# Fitting a helical minibinder to a YdhG-like protein

Exposed aromatic rings and charged side chains ask different things of a binding partner. The rings offer greasy surface to cover, while the charges need water or a polar partner nearby. The site on this target, a YdhG-like domain-containing protein from unclassified Cryomorphaceae, mixes both across helices, strands and loops.

Target sequence: MNPEVDTLIEDATRWNSELQFLRGLVLQAPLVEEVKWGQPCYTYEGRNILILGGFKNYFVLSLMKGALIADPHALLSKPGPNSVEGRWMKFTSMAEAEAAAPYVLDYVLAAIDAEQRGLRIEKPANEFEVPAELEAAYEVTQGLREAFEVLTVGRQRTYLMFFTAAKQSATVSARIDKFTPRILRGKGMNDCVCGHSQKMPGCDGSHKMYPGSVTC

The starting design was a 90-residue helical minibinder: MEEEEEFSDEFYDILDQFVSLLREADDPQSDFFIEIIQQALKGKNIKALEEALEFLREFIEEDIDSETQYELLDALDKFEEFIEKKKKKQ

This is the structural model for those sequences.
């Protein structure tokens, strides 16, 4: 057992016993226990397999390749709506964790096997529809459609996720209008646009040395 | 009483920009960190948020092997700068 993980769990404000319980289950597998990013992290041959974590109202066993293993006991759910490979077991009590306990080792061993095999899920070609507000912007701003469509797929998805995170159409439209000049220049949301950065395409703060420059 | 201290529209725009970049990064742990950030915000705990961002920077630098890593780091810098302004007012 790693003494840094001992301290981390002892110092947690919640879920101490529950995290120790899950820890005991996952350590039946041939994992290396580490502290990464303030959390108990478990690796196999240098690859991250799972993280344990506590939140205000629940605690989790998070599997990096959880989508790539069978879920015969319906223990896995997506951490977020766009999760591709990550899945977690989410618990709100010790009793829930105890009910899952007979199956946890099998899930962990399956996750190790998925990593050993190099299993991956390719991202879908396009999961994001162009919102009506962006279609409308295409009609009123010459060159915008072409400029958006030549961005990398990743930058297109990043913009679309940002635009549509707003609930109100007026806010979606305002976000599109705000970033239209940047899109027309072929830039991602945080690409440097001032032309002075020494670490292009990213911003390094050089714009501060040129009064009147466009802020990155 | 459970009043949230209001963050500005600008803050939520910066947060939504950062979250969209983090989700596009090809790493399964991104949503785990998004939940950490959201819990810190829900509790209005600036110190917890700063700690989460420090860990997130380490994660981005060490484990994100994506063409968008530089965009993530620049977005994180902007988010940290905004948080510093918030601290100064308090």
């Amino acid at each position: 057992m790693n003494p840094e993980v001992d301290t981390l769990i002892e110092d947690a404000t919640r879920w101490n016993s529950e995290l120790q319980f899950l820890r005991g289950l996952v350590l039946q597998a041939p994992l290396v226990e580490e502290v990464k990013w303030g959390q108990p992290c478990y690796t196999y041959e240098g690859r991250n397999i799972l993280i344990l974590g506590g939140f205000k109202n629940y605690f989790v066993l998070s599997l990096m390749k959880g989508a790539l293993i069978a879920d015969p006991h319906a223990l896995l759910s997506k951490p977020g709506p766009n999760s591709v490979e990550g899945r977690w077991m989410k618990f709100t009590s010790m009793a829930e964790a105890e009910a899952a306990a007979p199956y946890v080792l099998d899930y962990v061993l399956a996750a190790i096997d998925a990593e050993q095999r190099g299993l991956r899920i390719e991202k879908p070609a396009n999961e994001f529809e162009v919102p009506a507000e962006l279609e409308a912007a295409y009609e009123v701003t010459q060159g915008l459609r072409e400029a958006f469509e030549v961005l990398t797929v990743g930058r297109q998805r990043t913009y679309l996720m940002f635009f549509t995170a707003a609930k109100q159409s007026a806010t979606v439209s305002a976000r599109i209008d705000k970033f239209t000049p940047r899109i027309l220049r072929g830039k991602g949301m945080n690409d440097c646009v001032c032309g002075h950065s020494q670490k292009m395409p990213g911003c390094d703060g050089s714009h501060k040395m040129y009064p009147g420059s466009v802020t990155c | 009483m459970e009043e949230e201290e209001e963050f500005s529209d600008e803050f939520y725009d910066i947060l939504d920009q950062f979250v969209s970049l983090l989700r596009e990064a090809d790493d399964p742990q991104s949503d785990f960190f998004i939940e950490i950030i959201q819990q810190a915000l829900k509790g209005k705990n600036i110190k917890a948020l700063e700690e989460a961002l420090e860990f997130l920077r380490e994660f981005i630098e060490e484990d994100i092997d994506s063409e968008t890593q530089y965009e993530l780091l620049d977005a994180l810098d902007k988010f940290e700068e905004f948080i510093e302004k918030k601290k100064k007012k308090q």

A script chose the mutations, and each mutant was built on and compared with the best design so far, the incumbent. All structures and binding outcomes here were computed, not measured.

## F59E + D63V

The F59E + D63V mutant was predicted to bind less tightly than the incumbent. Both original residues, on the binder's third helix, had rested against target W37, and the mutant could not be placed reliably. Trading an aromatic neighbour of tryptophan for a charge may have been costly, though D63V could also have contributed.

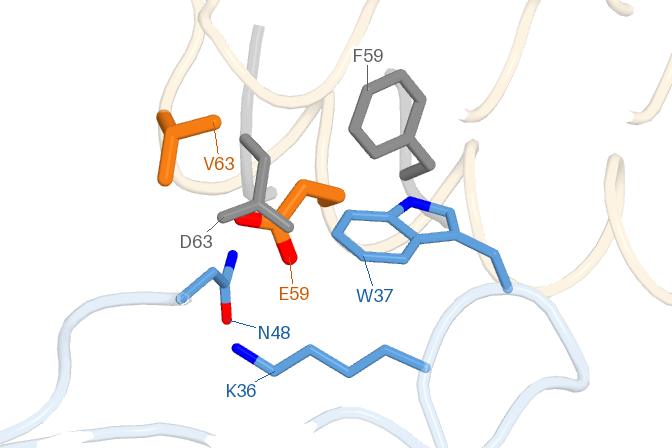
F59E + D63V near target K36, W37 and N48, with old side chains gray, new ones orange and target residues blue. The close-ups each come from a single predicted structure, whose polar contacts are dashed; a bond that most other predictions lack is treated as absent in the text.

## L21I + D31L + E62V

For L21I + D31L + E62V, predicted binding deteriorated sharply. Binder L21 had touched target T158 and M189, binder D31 had hydrogen-bonded to target S83, and binder E62 had grazed target W37. No dependable complex emerged. Leucine cannot replace the aspartate's hydrogen bond, which was one possible cause among several.

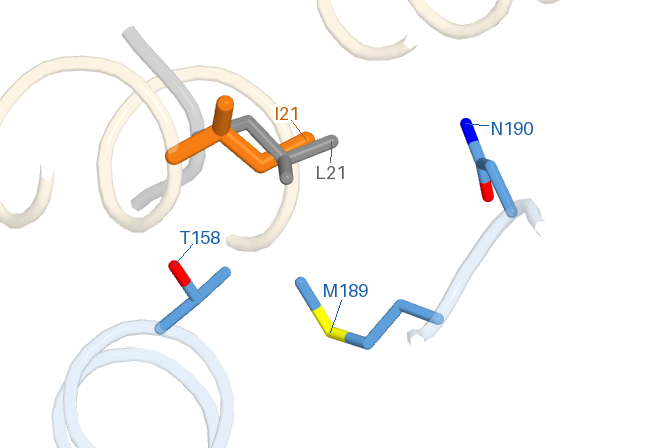
L21I laid onto the earlier pose, beside target T158, M189 and N190.

## F32V + I36T + D74Y

Under F32V + I36T + D74Y, modelled binding was much worse. Binder F32, on the second helix, had nestled among target Q39, I51, G53, F55 and W88, whereas the other two positions were marginal. The mutant's placement was uncertain. Valine is probably too small to span that surface, but it was not tested alone.

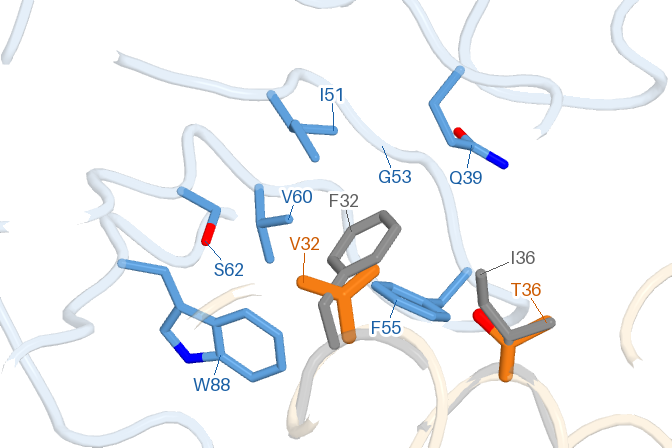
F32V + I36T laid onto the earlier pose, among target Q39, I51, G53, F55 and W88.

## R23S + F55H + A75K

Predicted binding after R23S + F55H + A75K was better than the incumbent's. Binder S23 kept the arginine's contact with target M161 and added a backbone hydrogen bond to target K123. Binder H55, still a flat ring, stayed against target W37 and G38, while binder K75 had no lasting partner.

Elsewhere, binder Y70 gained target C203, D204 and G205, and a few other contacts faded. No single mutation could claim the gain, and all three were carried forward.

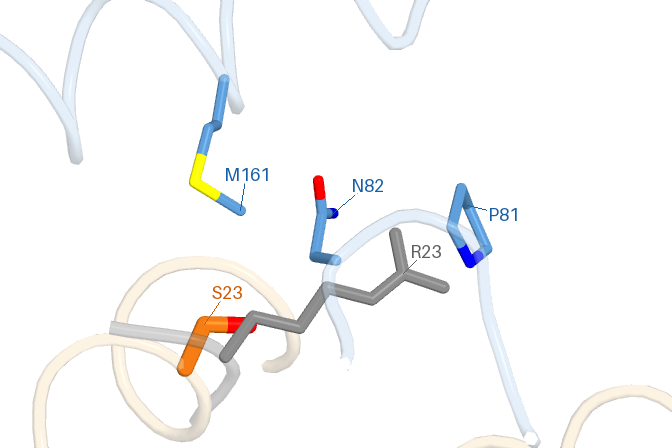
R23S beside target P81, N82 and M161.

## S20D + E35P

The S20D + E35P mutant was expected to bind far less tightly, and it yielded no trustworthy complex. Binder S20 had hydrogen-bonded to the target backbone at T158 and F162, where a charged aspartate might fit poorly. Binder E35 had lain against target F55 and W88 and bonded to Y58. Proline there could also have distorted the second helix.

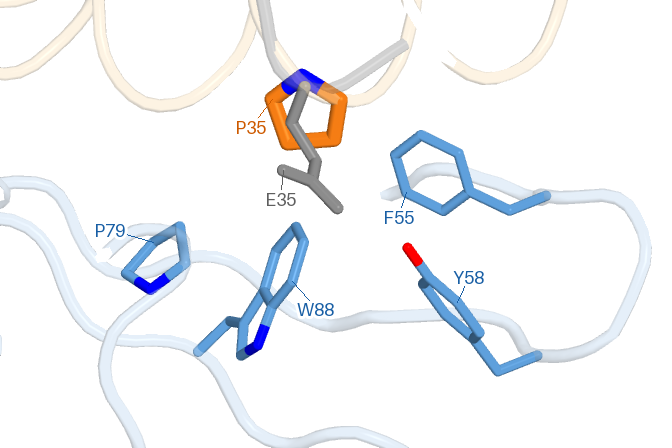
E35P near target F55, Y58, P79 and W88.

## D16G + E35D + E71K

With D16G + E35D + E71K, computed binding fell steeply, leaving the pose unresolved. Glycine removed binder D16's salt bridge to target R175 and its contacts with F162 and A165. Aspartate shortened the binder side chain that had reached target F55, Y58 and W88, and lysine reversed a charge beside target N190. Any of these could have hurt.

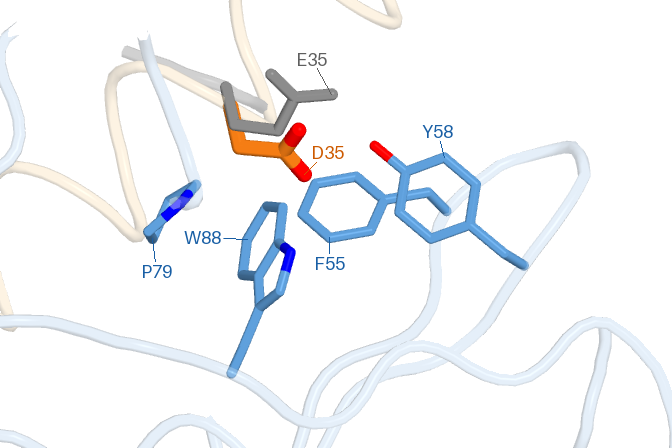
E35D laid onto the earlier pose, near target F55, Y58, P79 and W88.

## D16E + E67D

Under D16E + E67D, predicted binding was worse, although both charges were preserved. Binder E16 held none of the aspartate's contacts with target F162, A165 and R175. Binder D67 formed a salt bridge to target R155, where the glutamate had made only glancing contacts nearby. The new bridge apparently did not compensate, suggesting that length mattered as well as charge at position 16.

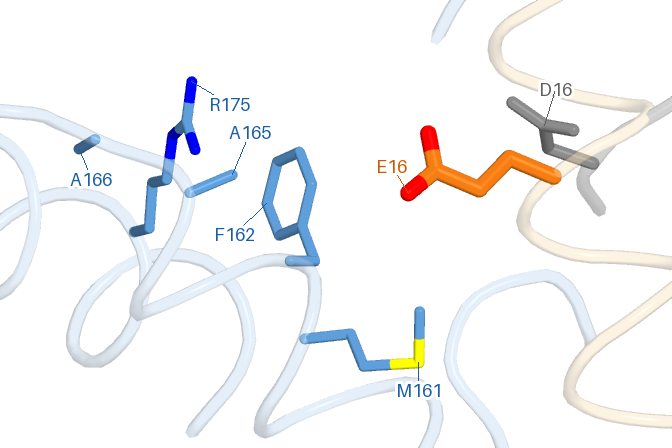
D16E near target F162, A165 and R175.

## D16P + L21K + D26I

Modelled binding after D16P + L21K + D26I was far below the incumbent's, with no credible placement. The binder's first helix lost the aspartate that paired with target R175, took on a proline, and acquired a charge where leucine had met target M189 and N190. Binder D26, in a loop, had only brushed target K123, so the helix mutations seemed the likelier causes.

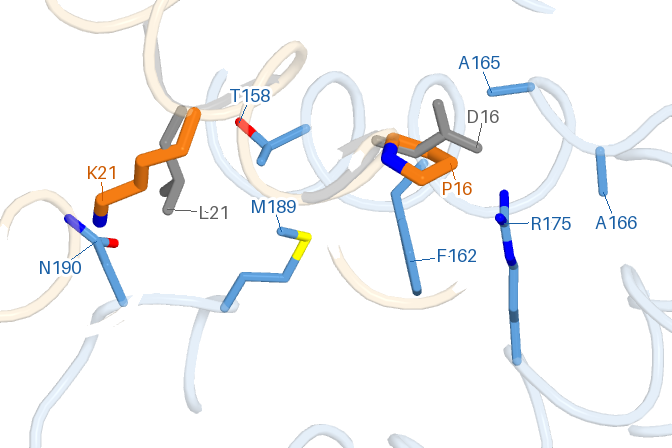
D16P + L21K laid onto the earlier pose, near target F162, R175, M189 and N190.

## E24N + E35M + I36K

The E24N + E35M + I36K mutant was predicted to bind more tightly. Binder N24 exchanged the glutamate's salt bridges to target K123 and R157 for hydrogen bonds to R157 and T158. Binder M35 gave up the bond to target Y58 but stayed against F55 and W88, rings that suit a flexible, nonpolar side chain.

Binder K36 kept the isoleucine's contact with target F55 and added a hydrogen bond to the backbone of G54. Lysine can do both because its charged tip sits on a long hydrocarbon stem. The three mutations entered the incumbent together.

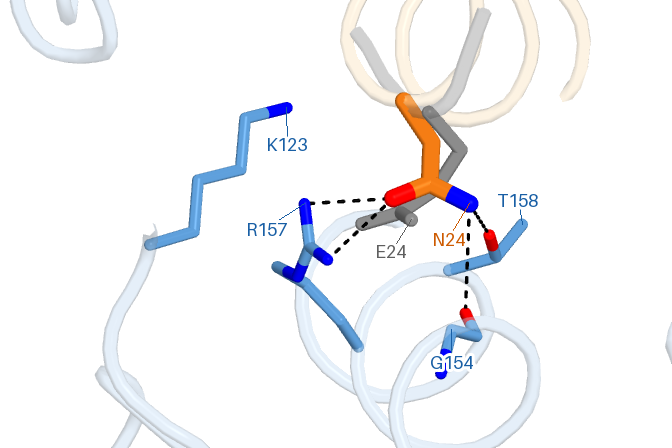
E24N among target K123, G154, R157 and T158.

## S23E

For S23E, predicted binding improved. Binder E23 retained the serine's contact with target M161 and gained a hydrogen bond to target N82, although binder N24 lost its bond to target T158. Glutamate's longer reach and hydrogen-bond-accepting tip plausibly explained the gain. This mutant became the incumbent.

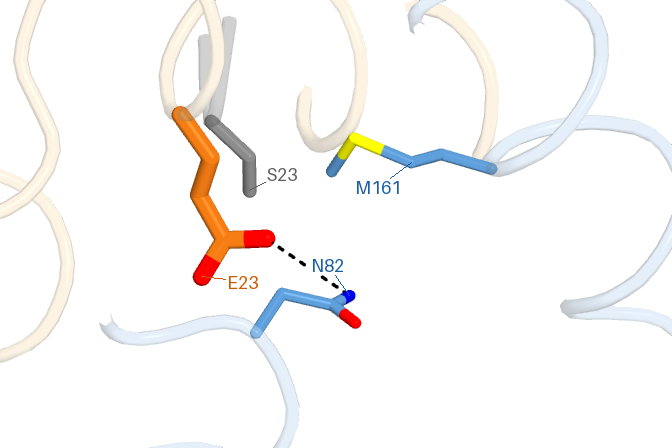
S23E with target N82 and M161.

## E23Y + N24F + E71I

Under E23Y + N24F + E71I, computed binding was much worse. Binder Y23 touched target N82 without the hydrogen bond, and binder F24 abandoned polar bonds to target K123 and R157 for contact with F128 and M161. Binder I71 met target T158 instead of N190.

The whole pose shifted, breaking the salt bridge from binder D13 to target R175. The new greasy contacts seemed a poor exchange for the polar ones.

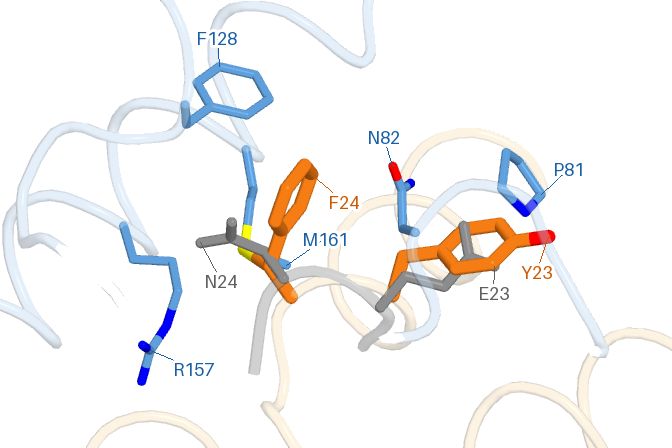
E23Y + N24F near target N82, F128, R157 and M161, with the old binder laid onto the new pose.

## E62D

Predicted binding after E62D was on par with the incumbent's. Both acids at this third-helix position hydrogen-bonded to target W37, so the shorter one apparently reached well enough. Binder K75 lost a hydrogen bond to target N190 at no evident cost. The incumbent kept E62.

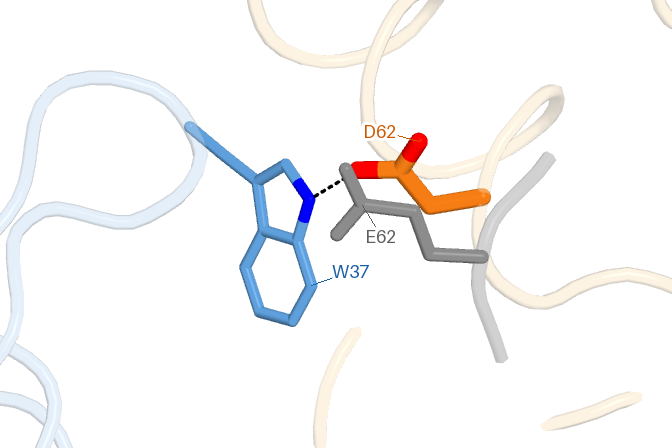
E62D beside target W37.

## D27R

The D27R mutant was expected to bind less tightly. Binder D27, in the loop after the first helix, had formed a salt bridge with target K123 and hydrogen bonds to the backbone of V84 and E85. Arginine settled on no partner, probably because it can neither pair with lysine nor accept those hydrogen bonds.

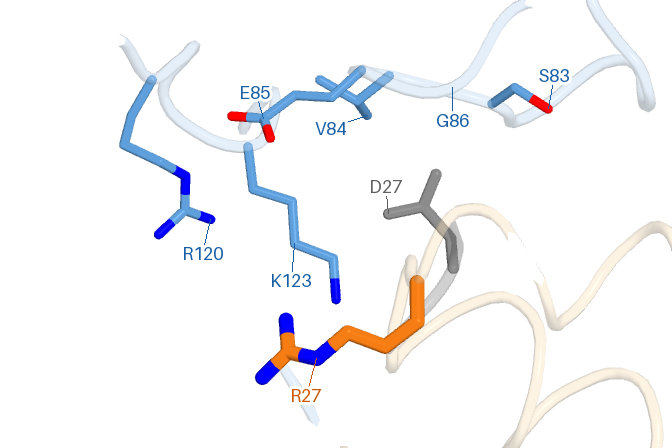
D27R near target V84, E85, R120 and K123.

## Q39D + F59L

For Q39D + F59L, modelled binding improved. Binder D39 kept the glutamine's contact with target F55 and its hydrogen bond to the backbone of K56, whose positive charge may have favored an acid nearby. Binder L59 covered target W37, as phenylalanine had.

Binder N24 also picked up target G154 and T158, and binder F33 reached target Q39. The contacts did not reveal which mutation helped, and both were kept.

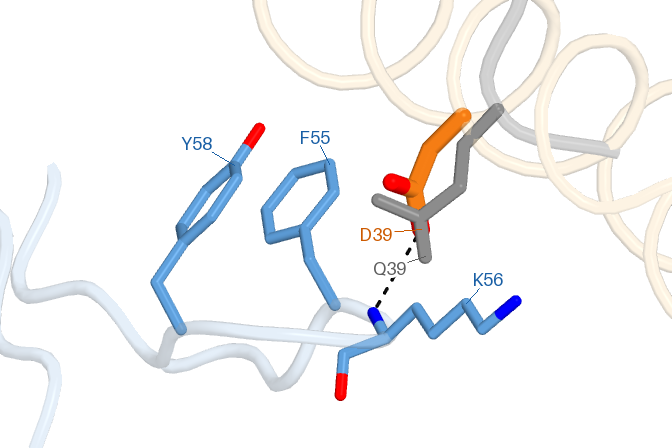
Q39D beside target F55, K56 and Y58.

## E23R + N24I + L59Y

Under E23R + N24I + L59Y, predicted binding was far worse. Binder R23 touched target P81, N82 and M161 but lacked the hydrogen bond to N82. Binder I24 lay against target R157 and T158, unable to reproduce the asparagine's bonds to them or to G154. Binder Y59 still met target W37, so suspicion fell mainly on the lost polar contacts.

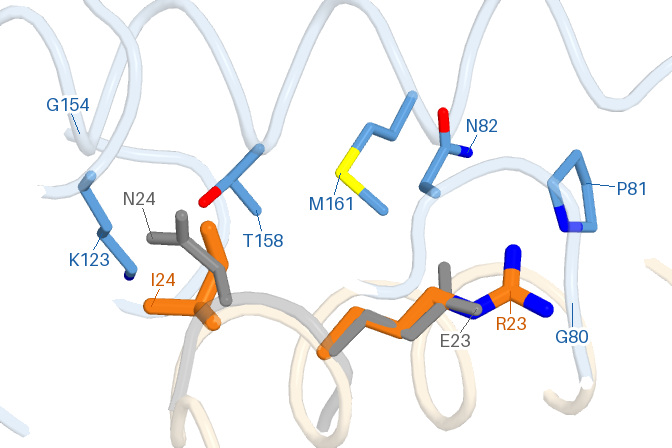
N24I + E23R near target N82, G154, T158 and M161.

## F32I

Computed binding after F32I was far weaker than the incumbent's, and the mutant found no convincing position. Binder F32 had contacted target Q39, I51, G53, F55 and V60. Isoleucine is also hydrophobic, so this lone mutation suggested that the surface needed the ring's size and flat shape, consistent with the earlier valine mutant.

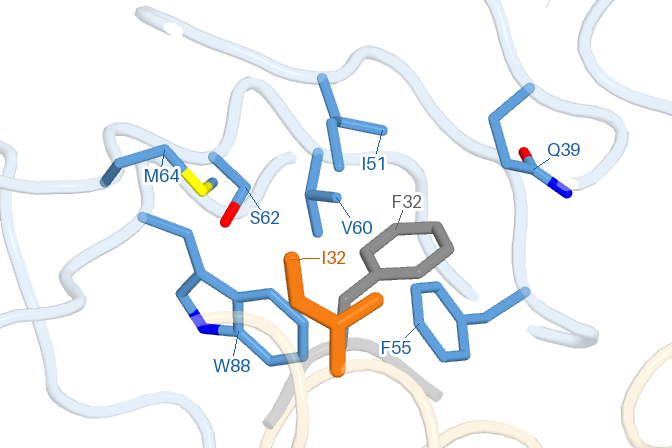
F32I laid onto the earlier pose, among target Q39, I51, F55, V60 and W88.

## E62D on the updated incumbent

In this background, the E62D mutant was predicted to bind about as well as the incumbent. Aspartate again preserved the hydrogen bond to target W37, while binder D26 lost its salt bridge to target R120 with little apparent effect. E62 stayed.

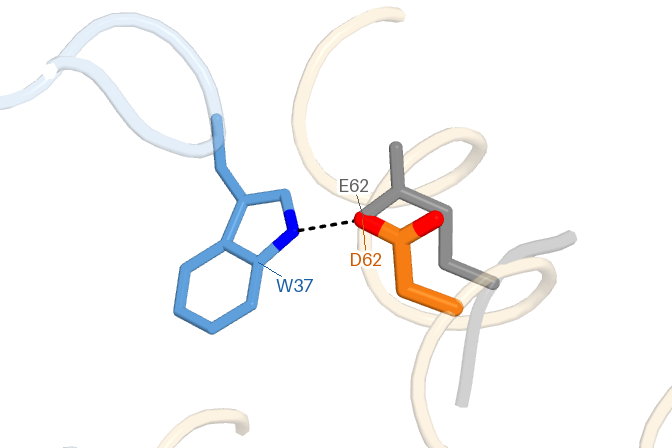
E62D next to target W37.

## G43Q + A52L

For G43Q + A52L, predicted binding deteriorated. Binder Q43 leaned on target K56, which glycine had scarcely reached, and binder position 52 stayed clear of the target with either residue. Farther away, binder D13 lost target F162 and K178, and binder L21 lost target N190. The local contacts did not explain the decline.

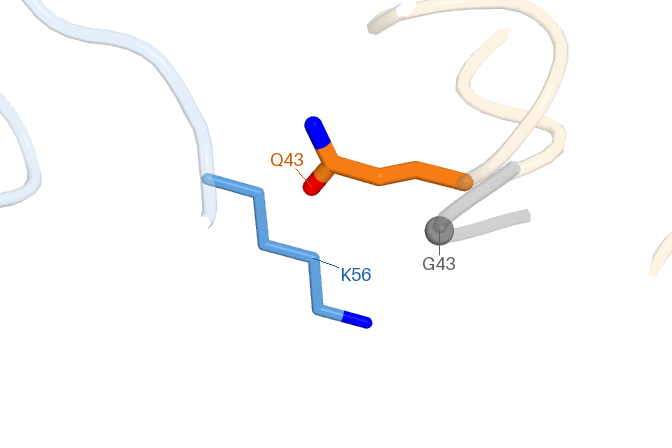
G43Q beside target K56.

## What the predictions favor at this site

The best design was the incumbent established by Q39D + F59L. Relative to the start, it carried R23E + E24N + E35M + I36K + Q39D + F55H + F59L + A75K, and it had far better predicted binding and a confidently modelled interface.

Final sequence: MEEEEEFSDEFYDILDQFVSLLENADDPQSDFFIMKIQDALKGKNIKALEEALEHLRELIEEDIDSETQYELLDKLDKFEEFIEKKKKKQ

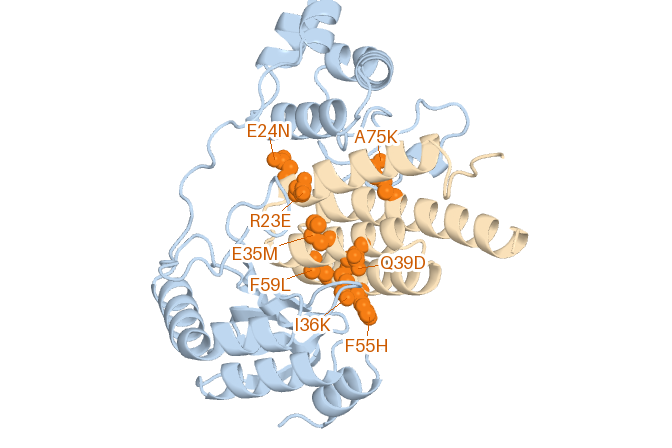
The final complex, with the target pale blue, the binder pale orange and side chains that differ from the start as orange spheres.

On the binder's first helix, the predictions favor acids at 13 and 16 facing target R175, with the short aspartate at 16. Binder Q17, S20 and L21 cover the patch around target T158, F162 and M189. Glutamate suits position 23, reaching target N82, and asparagine suits 24, bonding to target G154, R157 and T158. In the following loop, aspartate is preferred to arginine at 27, although its contacts did not persist in the final model.

On the second helix, the clearest preference is phenylalanine at 32, against the target's strands. Binder M35, K36 and D39 surround target F55, the last two also bonding to the target backbone. Around target W37, the favored design offers histidine at 55, leucine at 59 and an acid at 62, where either length serves. On the fourth helix, binder E67 pairs with target R155 and binder Y70 lies along the target's C203 to G205 loop.

The predictions argue against smaller branched side chains at 32 and a positive charge at 27. More tentatively, since these mutations came in groups, they also disfavor hydrophobic residues at 24, replacing D16 or L21, and prolines within the contacting helices.